# Nanobody mutations against a DUF1566 domain-containing protein

The target is a DUF1566 domain-containing protein from Nitrogeniibacter aestuarii.

Target sequence: MRRSKKQGRQALSEASCVGERSVKWLQMVGVLLCAPLTPLMGHAGDAEGAVGCKAGAGAEQSEPRAFGRYVLHGAIVFDQDTQLTWQRCSVGQRWDNARGCVGDVRFFSFDEAQEQGGGQWRVPTKEELGSLVDQARVEAKRTPTIDPVAFPNLDKINYGYWSSTPSDASQGWYVGFNAGDLEFSHRYRGYLFAVRLVCGEP

Starting nanobody, numbered sequentially: QVQLQESGGGLVQAGGSLRLSCAASGSDFEEANAGWYRQAPGKQREFVAISFREYTSYAGSVKGRFTISRDNAKNTVYLQMNSLEPEDTAVYYCNVLDLSGEYWGQGTQVTVSA

Modelled complex:
Amino acid sequence: MRRSKKQGRQALSEASCVGERSVKWLQMVGVLLCAPLTPLMGHAGDAEGAVGCKAGAGAEQSEPRAFGRYVLHGAIVFDQDTQLTWQRCSVGQRWDNARGCVGDVRFFSFDEAQEQGGGQWRVPTKEELGSLVDQARVEAKRTPTIDPVAFPNLDKINYGYWSSTPSDASQGWYVGFNAGDLEFSHRYRGYLFAVRLVCGEP
Amino acid sequence: QVQLQESGGGLVQAGGSLRLSCAASGSDFEEANAGWYRQAPGKQREFVAISFREYTSYAGSVKGRFTISRDNAKNTVYLQMNSLEPEDTAVYYCNVLDLSGEYWGQGTQVTVSA
Repeated sequence: MRRSKKQGRQALSEASCVGERSVKWLQMVGVLLCAPLTPLMGHAGDAEGAVGCKAGAGAEQSEPRAFGRYVLHGAIVFDQDTQLTWQRCSVGQRWDNARGCVGDVRFFSFDEAQEQGGGQWRVPTKEELGSLVDQARVEAKRTPTIDPVAFPNLDKINYGYWSSTPSDASQGWYVGFNAGDLEFSHRYRGYLFAVRLVCGEP
Repeated sequence: QVQLQESGGGLVQAGGSLRLSCAASGSDFEEANAGWYRQAPGKQREFVAISFREYTSYAGSVKGRFTISRDNAKNTVYLQMNSLEPEDTAVYYCNVLDLSGEYWGQGTQVTVSA
């Protein structure tokens, strides 16, 4: 529908909150918003009714924390607006509970980028990647134009991220999180940009 | 603002070598994607090779034959083309993408005769 995978807006399982946001939200809406929570919390192997992503042992022991539209859970973040779960670090970095994303961001051509997924983690479509553009930051002309609490420690200069969506034989779609108004654009496949992995159905 | 000066094209026999150079003035070159694309008559422009910091990437058709390198002190990117084949005949375009935008050279002709 809407979202291609959309299927009934996830209405089937809502996690809605009363009191403590994350917890009560999860309980109230069943699993609509719980999709990945719990399994909704992006989270493979958890409760059913959500398209879950494995968070790893350390993340399983962390309490989810709501932050605006995002539910932060260690190395991963659930986006309540899209029902997708994202790795908080760019490919090349690793999550550290005390410091966030540590290490250098790695950069890839479009074709190399498509090889970076693994397990349930995949390269996002242009629409999914574009959904991470923070419109308030765009309007305020703040760089990066992605939520820096949910997605910390981006490269200080190269804010480009490849999607999985080809534009034509020579170009692919990407999102530059330093752009003013643009969510996504197309670039020649040879450009070297970063990758952020996503889990959940498009 | 950013100006690209290409050199090194020409006519060469199959099996031969050429070295292309592209000097970029006005660019924050150290932090730029810099590289080469090519276009044969009647075809789409296609990726050849690119450099960003210590990273490089090549089109499959040129791996092992072409080598990209950069000299940040001279704001210059190079393409060493070895074992040239007639299929490599094209106009080669220098390409730079930095934070201020995407820039293209005017192109230099490479012709590989059988």

Every structure and binding outcome here is a prediction, with nothing measured experimentally.

## Glutamate 31 to tyrosine, phenylalanine 52 to serine, leucine 99 to tyrosine

Predicted binding is much weaker than for the starting reference, with no reliable pose. Serine removes a CDR2 ring that lies against target Phe107, Asn158 and Leu192, while both tyrosines add bulk beside target Ile157. Either change could hurt.

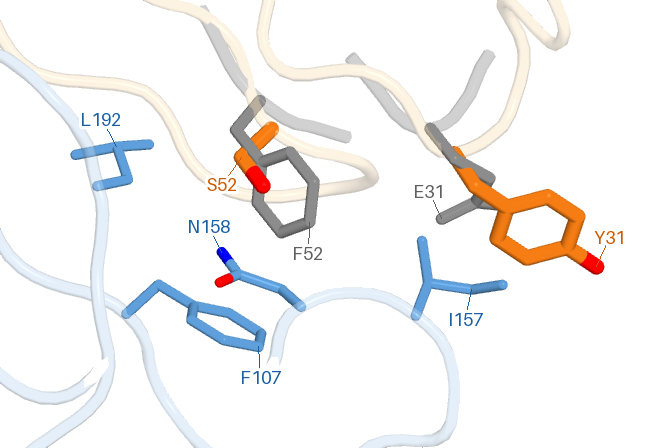
Phenylalanine 52 to serine and glutamate 31 to tyrosine (old gray, new orange), with target Phe107, Ile157, Asn158 and Leu192 in blue. In every panel, a dashed line is a polar contact in that particular model; the discussion ignores those that don't recur across predictions.

## Arginine 53 to glycine, leucine 97 to isoleucine, glutamate 102 to aspartate

This mutant is predicted to be strongly deleterious and cannot be placed confidently. Glycine cannot keep Arg53's salt bridge to target Asp155, and the CDR3 mutations reshape residues touching target Tyr191.

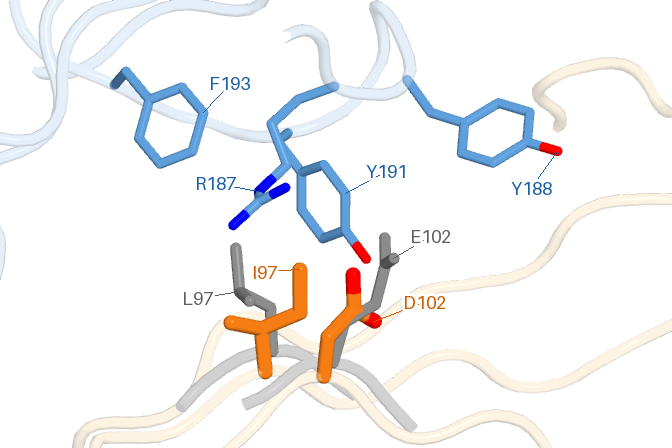
Leucine 97 to isoleucine and glutamate 102 to aspartate, overlaid on the reference pose near target Tyr191 and Phe193.

## Arginine 53 to asparagine

Alone, this CDR2 mutation is predicted to weaken binding greatly, leaving the pose uncertain. Short, neutral asparagine probably cannot replace the salt bridge to target Asp155.

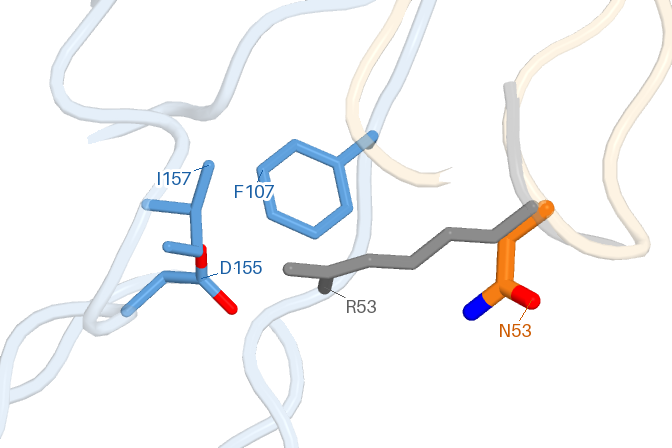
Arginine 53 to asparagine, overlaid on the reference pose near target Asp155.

## Serine 57 to glutamate

Predicted binding is far weaker, without a dependable pose. Ser57 in CDR2 hydrogen-bonds to target Glu112, so a glutamate here plausibly brings repulsion and crowding.

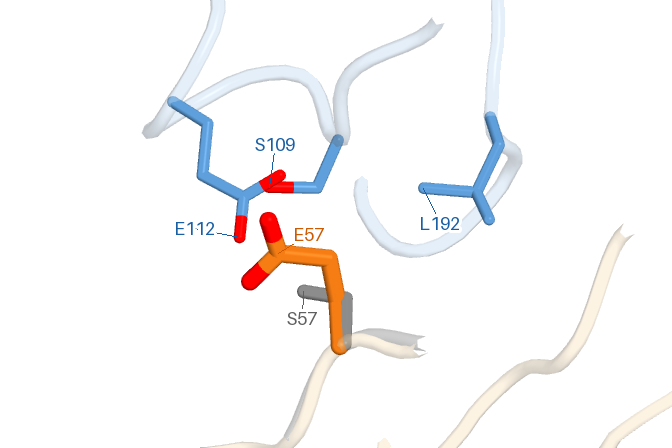
Serine 57 to glutamate, overlaid on the reference pose near target Glu112.

## Asparagine 33 to leucine

This CDR1 mutation is predicted to be beneficial and becomes the reference. Leucine gives up a hydrogen bond to the target's Leu192 backbone but still touches target Tyr191. The nanobody shifts: its Phe47 reaches target Tyr188, and its Ser57 trades target Glu112 for the Gly190 backbone. The gain may come from this reseating.

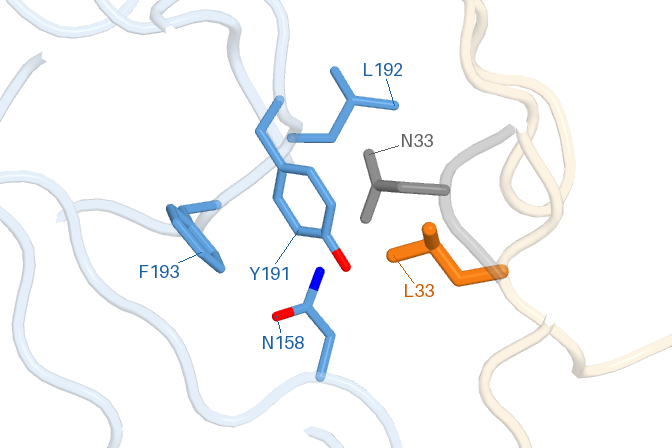
Asparagine 33 to leucine, with target Tyr191 and Leu192.

## Phenylalanine 52 to arginine

The mutant is predicted to bind much more weakly. Arginine keeps contact with target Phe107 and forms a salt bridge to Asp155, but loses Ile157 and Asn158. The binder's Glu31 also ends up near Asp155, where like charges may offset the new bridge.

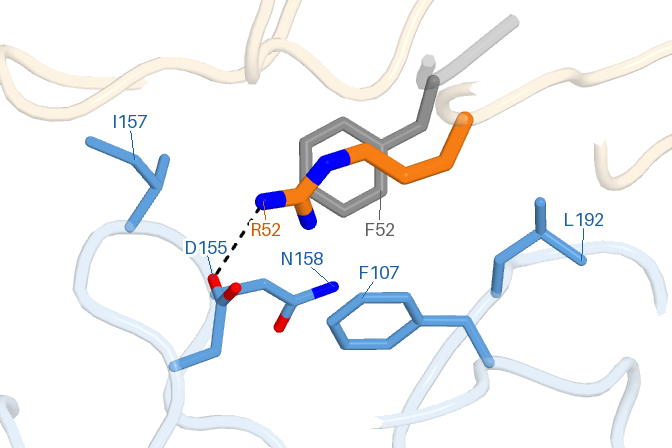
Phenylalanine 52 to arginine, with target Phe107, Asp155 and Ile157.

## Alanine 34 to valine, leucine 97 to glutamate

Predicted binding is stronger, and both mutations join the reference. Leu97 only grazes the target, whereas Glu97 forms a salt bridge to target Arg187 and a hydrogen bond to Tyr191. That is the likelier explanation, though Val34, which makes no consistent target contact, could help indirectly.

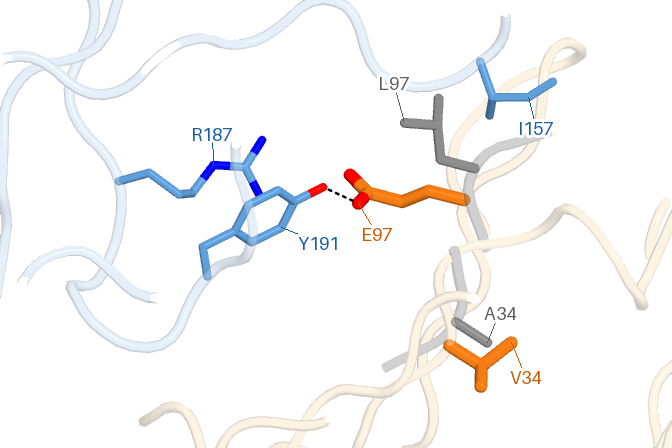
Leucine 97 to glutamate and alanine 34 to valine, with target Arg187 and Tyr191.

## Phenylalanine 52 to arginine, with Val34 and Glu97 present

Here the mutation is predicted to be neutral and is not kept. Arg52 again pairs with target Asp155, this time retaining Ile157. The pose shifts, and the binder's Arg53 leaves Asp155 for target Asp104 and the Val105 backbone. Arginine's value at 52 apparently depends on its surroundings.

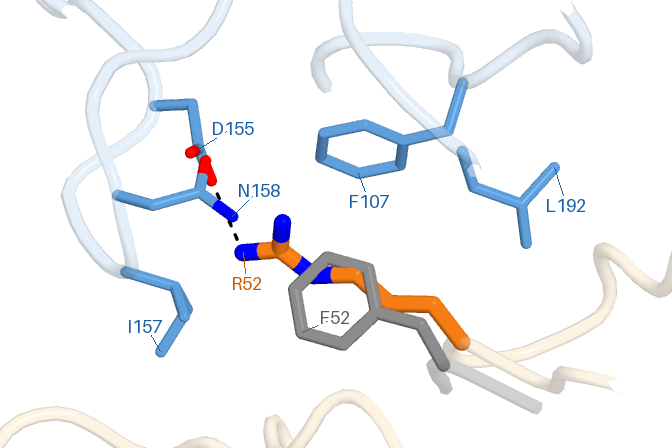
Phenylalanine 52 to arginine, with target Phe107, Asp155 and Ile157.

## Glutamate 30 to arginine, leucine 33 to isoleucine, phenylalanine 52 to arginine

Together these are predicted to strengthen binding, giving a new reference. Ile33 touches target Ile157 instead of Tyr191. Arg52 bridges to target Asp155, lies against Phe107 and Leu192, and hydrogen-bonds to the Leu192 backbone, while Arg53 bridges to target Asp104. Each arginine thus has its own acid. Position 30 makes no lasting contact, and no single mutation can be credited.

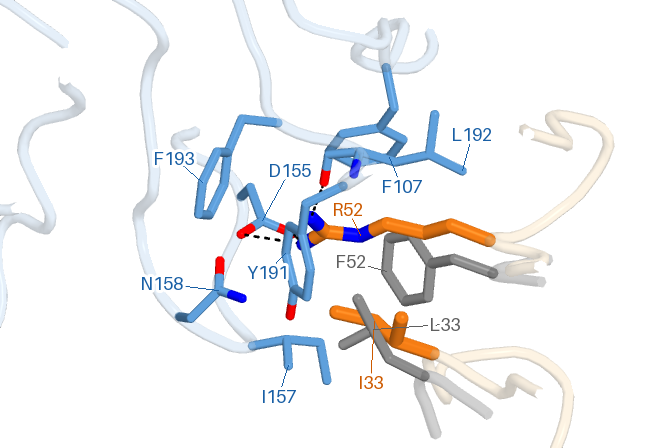
Phenylalanine 52 to arginine and leucine 33 to isoleucine, with target Asp155, Ile157 and Leu192.

## Isoleucine 33 to asparagine, arginine 52 to tyrosine, arginine 53 to lysine

The combination is predicted to be strongly deleterious. Asn33 leaves target Ile157 to hydrogen-bond with Tyr191. Tyr52 offers target Asp155 only a hydrogen bond and loses the Leu192 backbone bond, while Lys53 swings from Asp104 to Asp155. Undoing the paired arginine arrangement may contribute.

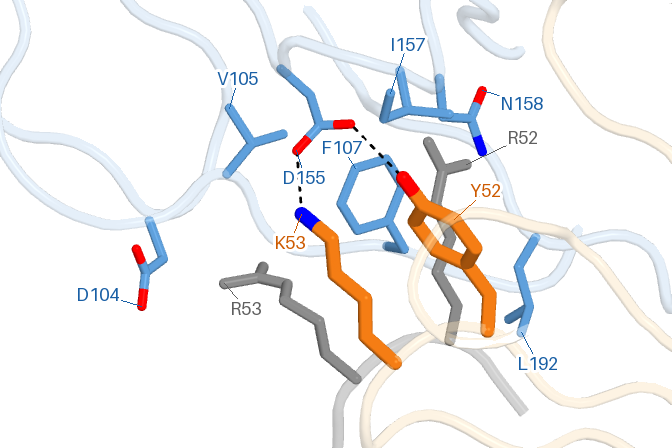
Arginine 52 to tyrosine and arginine 53 to lysine, with target Asp104 and Asp155.

## Arginine 53 to lysine

On its own this is predicted to be neutral, so arginine stays. Lysine loses target Asp104 and Val105 and merely brushes Phe107. Those contacts therefore look dispensable, and positive charge may be enough. It also suggests that Lys53 alone does not explain the previous mutant.

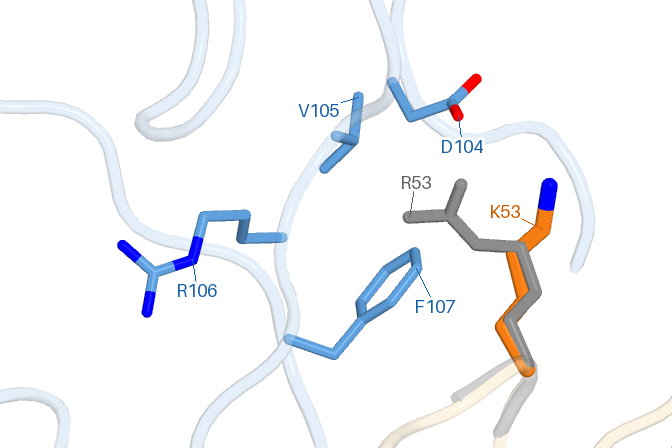
Arginine 53 to lysine, with target Asp104, Val105 and Phe107.

## Glutamate 31 to leucine, serine 57 to lysine, glutamate 97 to arginine

Predicted binding is much weaker, and no convincing pose emerges. Glu31 hardly touches the target, but Ser57 sits against target Gly190 and Leu192, where lysine may not fit. Position 97, whose reference contact is now just the hydrogen bond to target Tyr191, also reverses charge.

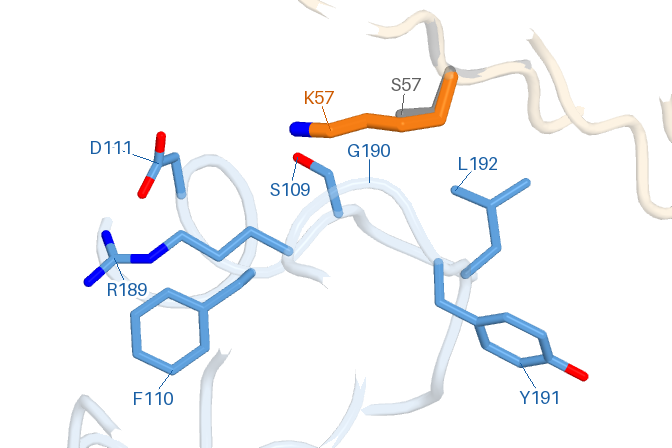
Serine 57 to lysine, overlaid on the reference pose near target Gly190 and Leu192.

## Isoleucine 50 to aspartate, serine 57 to threonine, leucine 99 to isoleucine

This mutant is predicted to bind far more weakly, with its placement unresolved. Ile50 in CDR2 covers target Tyr191 and Leu192, where burying a carboxylate would probably be costly. The added branching at 57, and at 99 beside target Lys156 and Ile157, could also interfere.

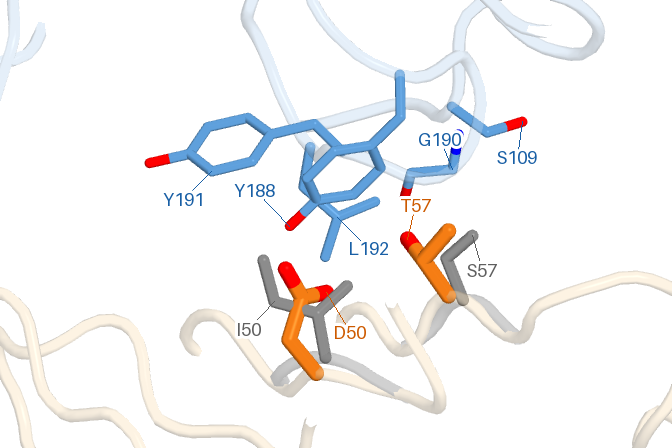
Isoleucine 50 to aspartate and serine 57 to threonine, overlaid on the reference pose near target Gly190, Tyr191 and Leu192.

## Isoleucine 33 to arginine, aspartate 98 to asparagine

The pair is predicted to weaken binding sharply. Arg33 leaves target Ile157 and hydrogen-bonds to Asn158, Tyr191 and the Leu192 backbone, while the binder's Arg52 loses Leu192. The arginines may compete for that site. Position 98 only skims the target before and after.

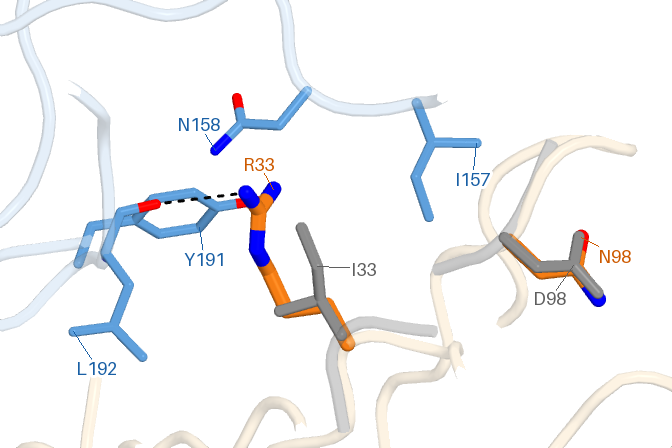
Isoleucine 33 to arginine and aspartate 98 to asparagine, with target Ile157, Asn158, Tyr191 and Leu192.

## Arginine 53 to glutamine, tyrosine 55 to phenylalanine, glutamate 97 to arginine

Predicted binding is again far weaker. Gln53 loses the bridge to target Asp104, and Arg97 loses the Tyr191 hydrogen bond while placing positive charge near target Arg187. Phe55 preserves the contacts with target Arg106 and Phe107, so the charge changes are the likelier causes.

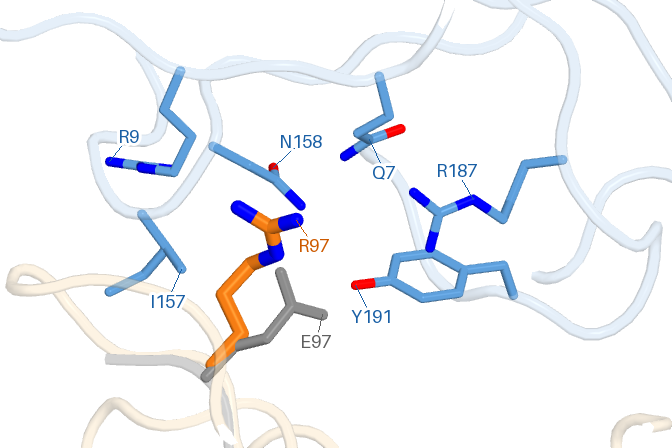
Glutamate 97 to arginine, with target Ile157, Asn158, Arg187 and Tyr191.

## Arginine 52 to histidine, threonine 56 to valine, serine 57 to glycine

These CDR2 mutations are predicted to be deleterious, though less severely. His52 keeps target Phe107 but loses Asp155 and Leu192, and Gly57 loses the hydrogen bond to the target's Gly190 backbone. Position 56 stays marginal. Framework Tyr37 also parts from target Tyr188, suggesting wider loosening.

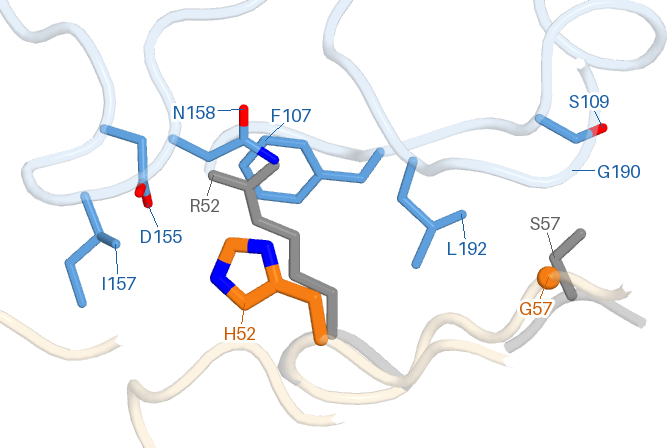
Arginine 52 to histidine and serine 57 to glycine, with target Phe107, Asp155, Gly190 and Leu192.

## Tyrosine 55 to histidine

This mutation is predicted to be neutral and is not retained. Histidine still rests against target Arg106 and Phe107 and adds a hydrogen bond to the Phe107 backbone. That may be offset by the binder's Arg53 losing its packing against target Asp104 and its bond to Val105.

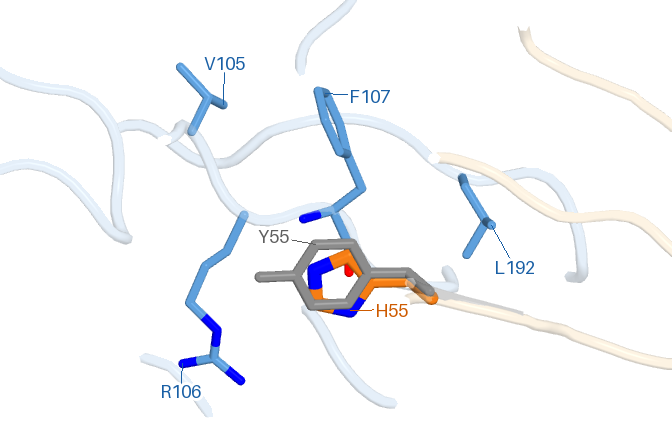
Tyrosine 55 to histidine, with target Arg106 and Phe107.

## What this target wants from a binder

The best design carries Arg30, Ile33, Val34, Arg52 and Glu97. It is predicted to bind much more tightly than the start, with a confidently modelled interface.

Final sequence: QVQLQESGGGLVQAGGSLRLSCAASGSDFREAIVGWYRQAPGKQREFVAISRREYTSYAGSVKGRFTISRDNAKNTVYLQMNSLEPEDTAVYYCNVEDLSGEYWGQGTQVTVSA

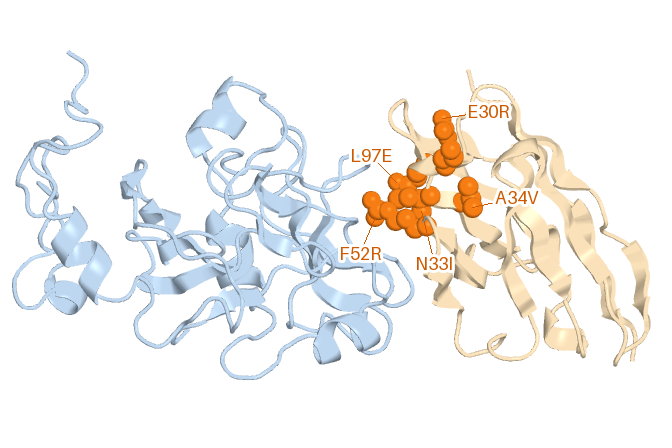
The final complex, with the target pale blue, the binder pale orange and mutated side chains as orange spheres.

The predictions favor hydrophobic cover for target Ile157, Tyr191 and Leu192, supplied by binder Ile33, Leu99 and Ile50, with framework Tyr37 and Phe47 against target Tyr188. In CDR2 they favor arginine at 52 facing target Asp155, though only alongside the other retained mutations, then arginine or lysine at 53, a ring such as tyrosine or histidine at 55, and a small serine at 57 to bond with the target's Gly190 backbone. At 97 they favor glutamate, near target Tyr191 and Arg187.

They argue against removing the charge at 53 or enlarging 57. Polar residues at 33, an acid at 50 and arginine at 97 also look unfavorable, although that evidence comes mostly from combined mutations.